Designing a minibinder against an IS200/IS605 family transposase

A tyrosine on one of the target's strands marked this site, with a phenylalanine further along and hydrophobic helix residues nearby. The target was an IS200/IS605 family transposase from an Acidobacteriota bacterium, possibly a single domain of it. Every structure and binding outcome here came from computation, with nothing measured.

Target sequence: MPNTYFNLQFHLVFSTQGRHPWISDDWREAMWAYMGGICRNRGAIALAVGGIAEHAHMLVGFKPTHRLCDLIREIKGGSSEWVHTVQNAPWFDWQDGYAAFSVSASQVPAVRKYILNQETHHLTVSPRDELLQLIQRHGISLDARFIL

Starting binder, 72 residues: GKEIIKYFEIEIKGRIKVAYIAKDDDGKFHVYAYEFGPDSDEPDPATYKEEVFDSEEDAKKLIAKHIEEFIQ

This is the structural model for those sequences.
Amino acid sequence: MPNTYFNLQFHLVFSTQGRHPWISDDWREAMWAYMGGICRNRGAIALAVGGIAEHAHMLVGFKPTHRLCDLIREIKGGSSEWVHTVQNAPWFDWQDGYAAFSVSASQVPAVRKYILNQETHHLTVSPRDELLQLIQRHGISLDARFIL
Amino acid sequence: GKEIIKYFEIEIKGRIKVAYIAKDDDGKFHVYAYEFGPDSDEPDPATYKEEVFDSEEDAKKLIAKHIEEFIQ
């Protein structure tokens, strides 16, 4: 079938080392923009980038030729270098690990809104509890089909 | 070819764990699960699993089980 389509979006989640609140209010938005630029340089598209001092969320559109682990490694490495050199914060590091959830076309607006509203303060939730909540959200919301 | 309809990937302790559902041209649903290191281009063959279902709901049940096992 010659009608393969590039309509594959992913919600990505990863945290600072030890969940230290190192992503400063002062440059957080610049960091999100920089991470979006890394995606663009690799032929992907960041539909949303957000987070708080302890973690990042991204909604990224991928081509079939991308490997998630390779792109995420480049995002983490490039953003870490940016923090070290541009923001003069050499102690900054990302925790090893990430989660990635496919997002249907119908769910993109809701996931984008969730990512862009991450700065709303809320009760501290453990990384495991947050991951379980995201799995439940995406498991319920992931019935829509993608065409690659 | 196959259409990917649900995909999950997580990196834990230096291993990458993948589970996804693909629908084939006959309408069957393939559930894949496998693991590999972050620098590896190939899955660890000992971890590779594939099952085929007529039902998307049965495929979703299996992938949810794989995902729960990944995060333990």

That tyrosine was Tyr98, and the binder's first strand paired with the target from there to Ser102. Edits always refer to binder residues, and each variant was compared with the baseline, the best design up to that point.

Glu11 to Ala with Lys23 to Pro lowered predicted affinity, and no reliable pose emerged. Glu11 had rested against target Gly97 and Tyr98, while Lys23 had no lasting contact. Alanine may have lost packing, or proline may have distorted the second strand.

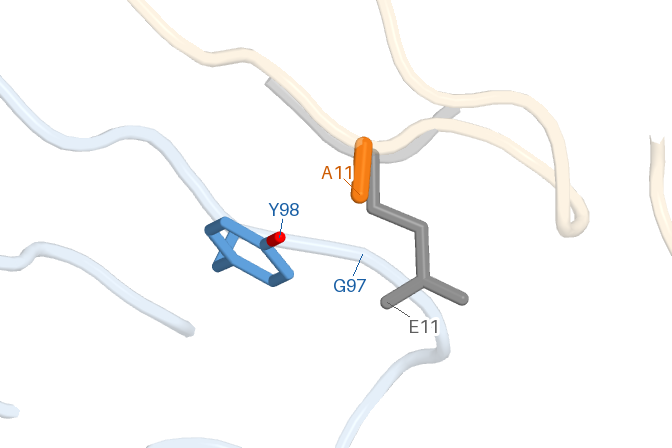
Glu11 to Ala near Gly97 and Tyr98, with the old side chain gray, the new one orange and target residues blue. The close-ups each come from a single predicted structure, whose polar contacts are dashed; only those that persist from model to model count as bonds in the text.

With Ile5 to Phe and Lys60 to Tyr, computed binding went down and the binder's placement became uncertain. Neither the first-strand isoleucine nor the helix lysine had steadily touched the target, so the contacts offered no explanation.

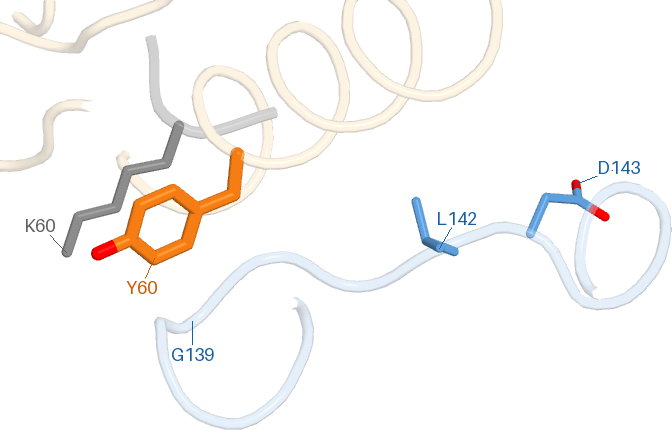
Lys60 to Tyr near target Gly139, Leu142 and Asp143.

Ile4 to Thr and Tyr20 to Glu gave much higher predicted affinity and became the baseline. Neither strand position had held a steady contact, and now the threonine just grazed target Phe6. Elsewhere, binder Glu68 gained packing on target Leu142 and Asp143 and a hydrogen bond to the latter's backbone, so the benefit may have been indirect.

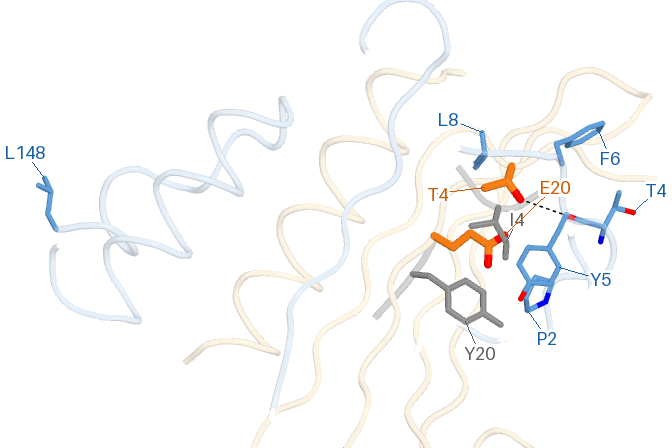
Ile4 to Thr and Tyr20 to Glu, with target Pro2, Thr4, Tyr5 and Phe6.

Next came Tyr7 to Arg, Ser40 to Asp and Ala64 to Gly, which sent computed binding sharply up and were all carried forward. On the first strand, arginine kept tyrosine's contacts with target Phe10 and Ser102 but left Leu68. Loop residue 40 kept its backbone bond to target Arg67, and helix residue 64 still only brushed the target. Binder Pro38 gained a backbone bond to Arg67 as Asp41 lost its salt bridge there. These exchanges did not clearly explain the gain.

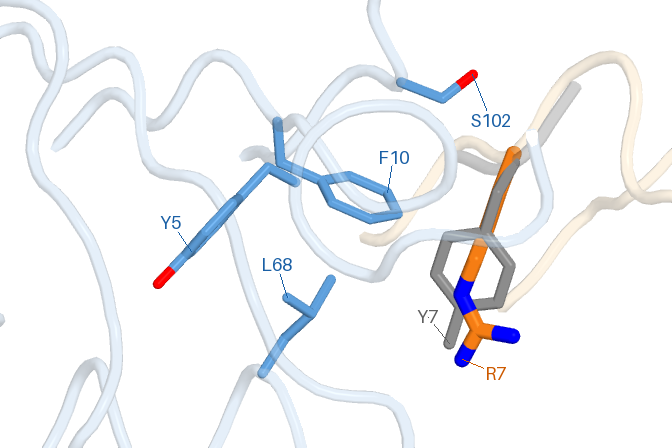
Tyr7 to Arg among target Tyr5, Phe10, Leu68 and Ser102.

Predicted affinity was far lower with Glu9 to Ile and Phe36 to Met. Isoleucine kept the strand pairing and added contact with target Phe10, but could not make glutamate's hydrogen bond to Tyr98. On the third strand, methionine lost phenylalanine's packing against target Cys69. Either loss could have mattered.

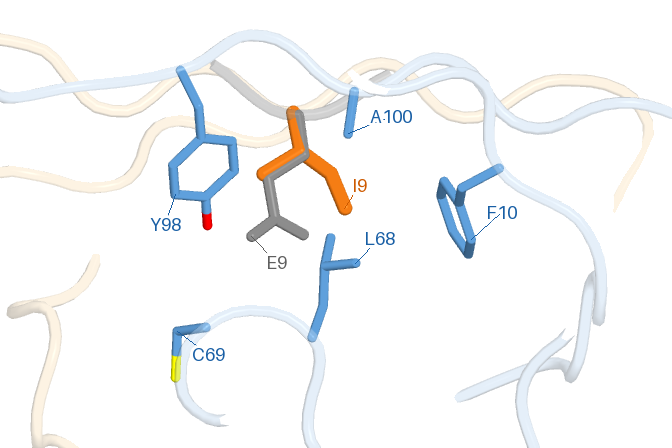
Glu9 to Ile beside target Phe10, Leu68, Tyr98 and Ala100.

Arg7 to Glu with Phe8 to Ile took computed binding well down. Glutamate preserved arginine's contacts, and isoleucine still met target Phe101 while adding Ile140, though binder Ile71 left target Phe146. The reversed charge or the missing aromatic ring may have been responsible.

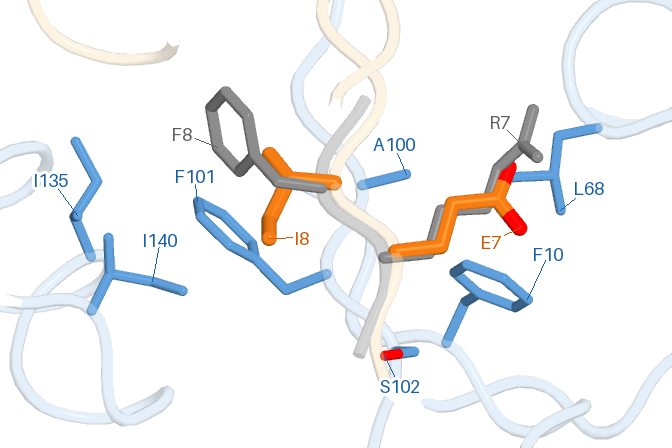
Arg7 to Glu and Phe8 to Ile, with target Phe10, Phe101, Ser102 and Ile140.

Phe8 to Ala and Asp40 to Glu produced much lower predicted affinity. Both positions kept their target partners, Phe101 and Arg67 respectively. A methyl group buries far less surface than a phenyl ring, which made position 8 the likelier cause.

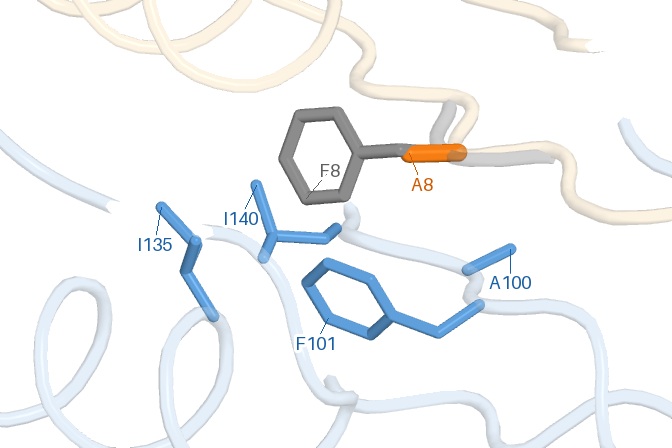
Phe8 to Ala facing target Phe101, Ile135 and Ile140.

Computed binding went up with Gly37 to Val and Lys60 to Gln, and this variant became the baseline. The loop valine made glancing contact with target Arg67, while position 60 still had no steady partner. Binder Glu68 packed on target Asp143 again, and Ile71 gave up target Phe146 while gaining a backbone bond to Arg128. Valine may have stiffened the loop, but its effect was not isolated.

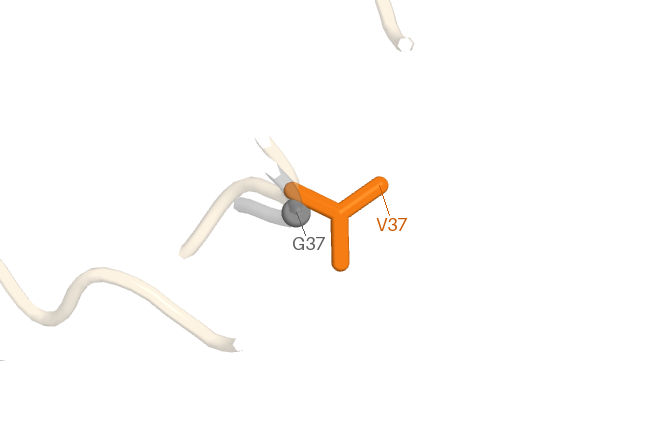
Gly37 to Val, with no target residue close enough to be drawn.

Phe36 to His, Gly64 to Ala and Phe70 to Leu left predicted affinity far lower. The more polar histidine lost target Cys69 and only skimmed Arg67, while contacts at the two helix positions were unchanged. Binder Asp40 and Ile71 also lost their backbone bonds to the target. Weaker packing at 36 was one plausible cause.

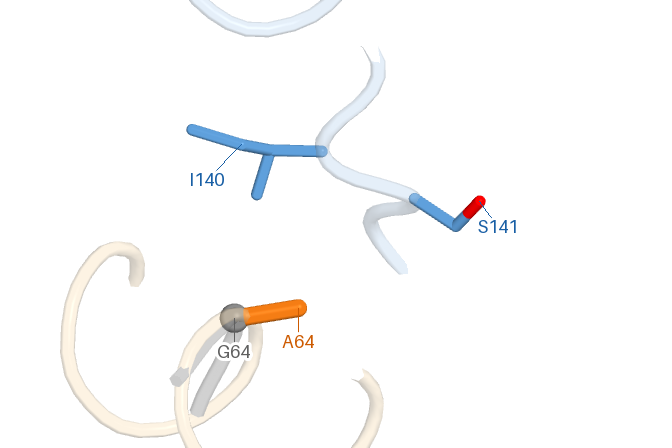
Gly64 to Ala beside target Ile140 and Ser141.

For Arg7 to Phe with Phe8 to Thr, computed binding dropped steeply. Phenylalanine at 7 added contact with target Leu68, and threonine touched Phe101 and Ile140, but binder Ile10 and Ile71 lost their links to target Leu131 and Arg128, respectively. A small polar residue probably suited the hydrophobic patch around position 8 poorly.

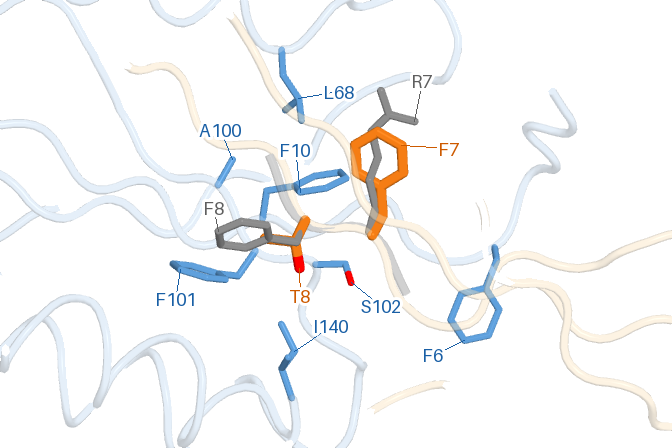
Arg7 to Phe and Phe8 to Thr near target Phe10, Leu68, Phe101 and Ile140.

Arg7 to Lys and Glu20 to Lys resulted in much lower predicted affinity. Lysine at 7 retained the charge and contacts of arginine. In this baseline, Glu20 on the second strand packed against and hydrogen-bonded to target Thr4, and its replacement did neither. That suggested a need for a hydrogen-bond acceptor at 20.

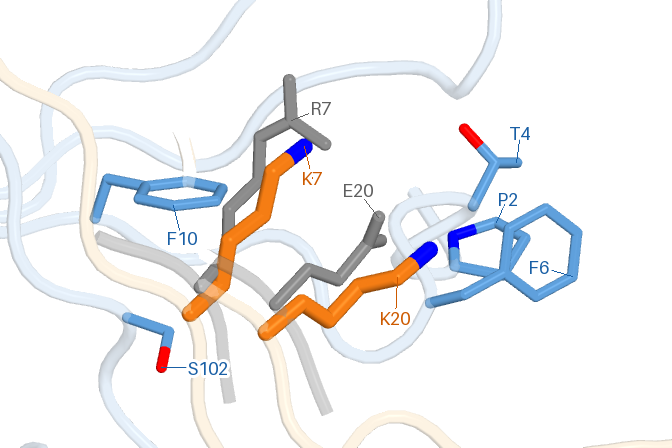
Arg7 to Lys and Glu20 to Lys, with target Thr4, Phe10 and Ser102.

Pairing Glu9 to Ile with Glu20 to Ile drove computed binding far down, without a dependable pose. The glutamates had hydrogen-bonded to target Tyr98 and Thr4, and isoleucine's hydrocarbon side chain could replace neither bond.

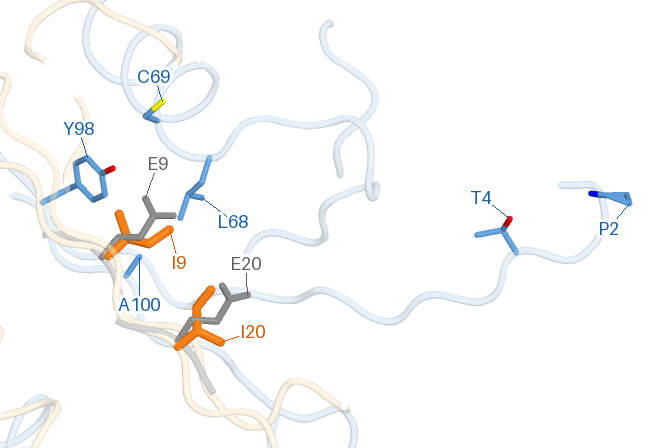
Glu9 to Ile and Glu20 to Ile, with target Thr4, Leu68 and Tyr98.

After Glu42 to Arg and Ile67 to Leu, predicted affinity was lower. The loop arginine lost a faint contact with target Met1, while the helix leucine kept Ile140 and added Ile135. Backbone bonds to target Arg67 and Arg128 disappeared, perhaps outweighing the extra packing.

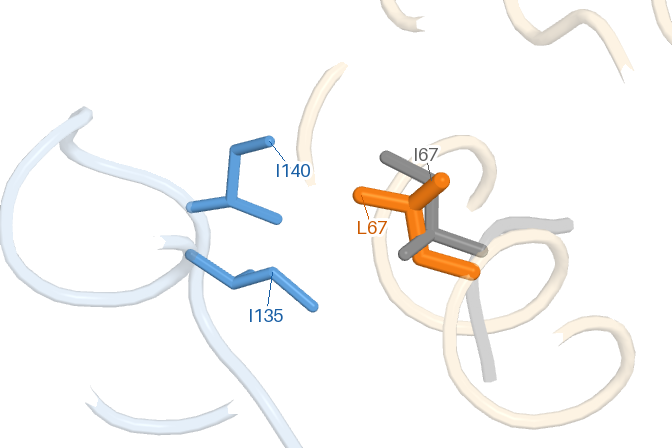
Ile67 to Leu against target Ile135 and Ile140.

Computed binding went a long way down with Glu3 to Asp, Tyr48 to Ser and Ile71 to Ala. All three shortened a contacting side chain. Position 3 lost target Tyr5, loop position 48 lost Pro2, and helix position 71 exchanged Leu131 and Arg128 for Phe146. The smaller residues apparently lacked the reach for their former partners.

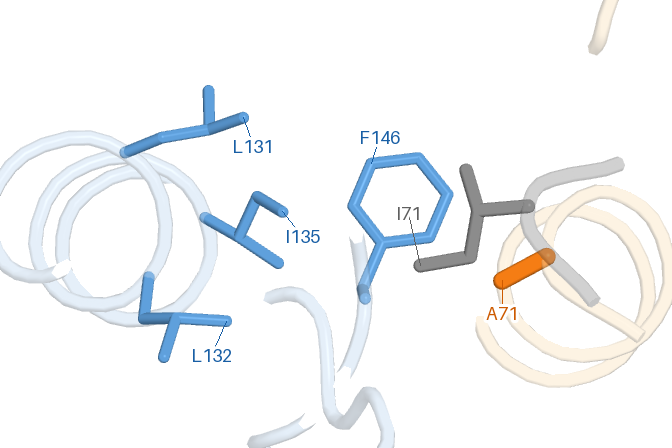
Ile71 to Ala among target Leu131, Leu132, Ile135 and Phe146.

Ile16 to Val with Ile67 to Val left predicted affinity about the same, so the baseline stayed. On the second strand, packing against target Cys69 and Tyr98 thinned to a light touch, while binder Val67 kept Ile140 and added Ile135. Either both trims were tolerated or their effects cancelled.

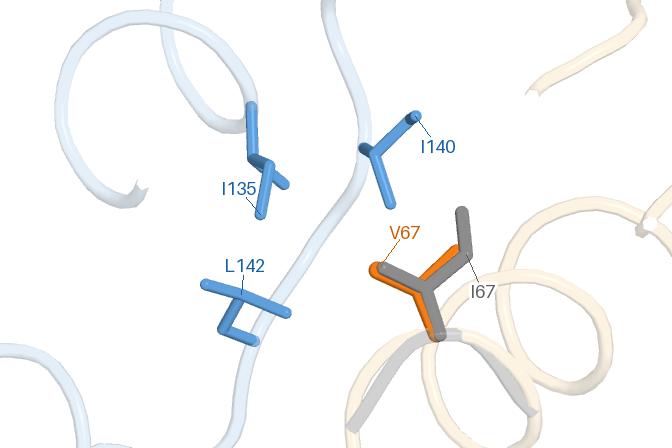
Ile67 to Val near target Ile135, Ile140 and Leu142.

Phe8 to Leu and Tyr32 to Gln brought computed binding down. Leucine held target Phe101 and added Ile140, but glutamine on the third strand lost tyrosine's packing against target Pro2 and Thr4. Aromatic rings often sit well against proline, so either missing ring could have contributed.

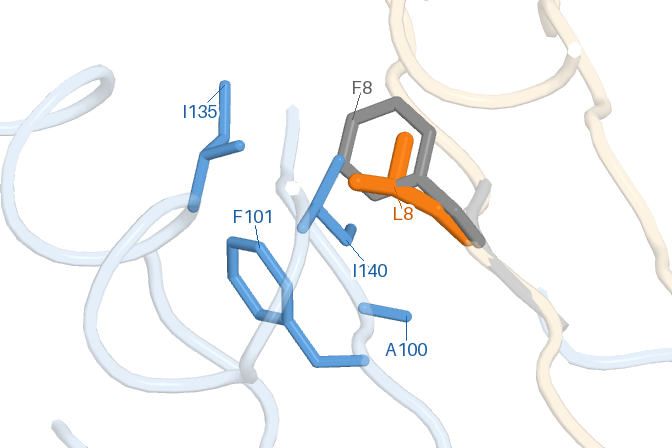
Phe8 to Leu beside target Phe101, Ile135 and Ile140.

With Glu11 to Pro, Ala22 to Lys and Glu68 to Arg, predicted affinity was far lower and no convincing pose remained. Proline lacks the amide hydrogen used in strand pairing, here with target Tyr98. Lysine may have crowded target Thr4, where alanine had packed, and arginine could not replace glutamate as an acceptor for the backbone of target Asp143.

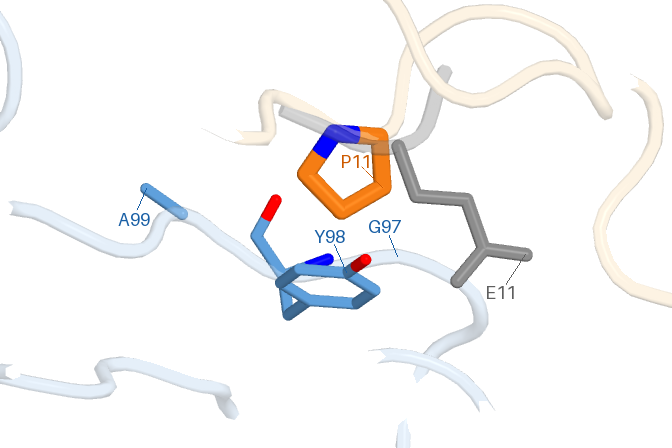
Glu11 to Pro, laid onto the earlier design's pose, with target Gly97, Tyr98 and Ala99.

Ile5 to Thr, Phe36 to Asp and Glu68 to Asn cut computed binding sharply, and the pose shifted. Position 5 still just brushed target Ser102. Aspartate traded packing on target Cys69 for a salt bridge with Arg67, while asparagine bonded to the backbones of target Ser141 and Asp143 but stopped packing on Asp143 and Phe146. The new polar contacts seemingly could not make up for the lost packing.

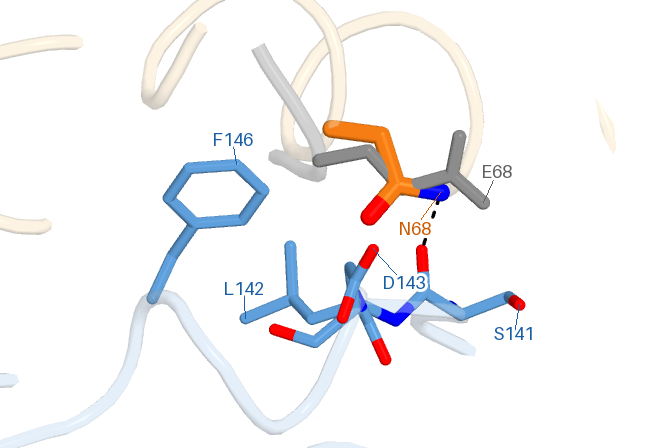
Glu68 to Asn with target Ser141, Leu142, Asp143 and Phe146.

The best design overall carried Ile4 to Thr, Tyr7 to Arg, Tyr20 to Glu, Gly37 to Val, Ser40 to Asp, Lys60 to Gln and Ala64 to Gly. Its predicted affinity was far higher than the starting binder's, and its interface was modelled with confidence.

Final binder: GKETIKRFEIEIKGRIKVAEIAKDDDGKFHVYAYEFVPDDDEPDPATYKEEVFDSEEDAQKLIGKHIEEFIQ

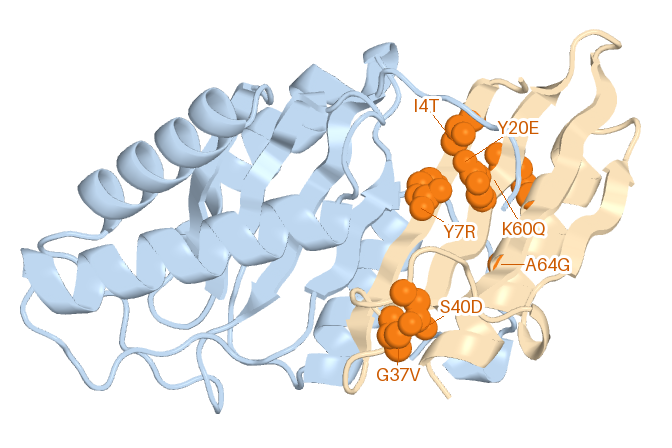
The final complex, with the target pale blue, the binder pale orange and side chains that differ from the start as orange spheres.

Because edits always came in groups, each single-position preference remained an inference. The predictions favored a strand at binder positions 7 to 11, paired with target Tyr98, Ala100 and Ser102. Along it they favored arginine at 7, an aromatic ring at 8 against Phe101, and glutamate at 9 to hydrogen-bond with Tyr98. Binder Phe36 suited target Cys69, and the following loop offered backbone bonds to Arg67.

Near the target's N-terminus, they favored binder Thr4 pairing with target Tyr5, an acceptor at 20 for target Thr4, and tyrosines at 32 and 48 against Pro2. On the binder's helix, they favored a branched hydrophobic residue at 67 against target Ile140, glutamate at 68 for the Asp143 backbone, and isoleucine at 71 against Leu131. They argued against proline within strands, smaller residues at 8, replacing Phe36, and giving up the glutamates at 9, 20 or 68.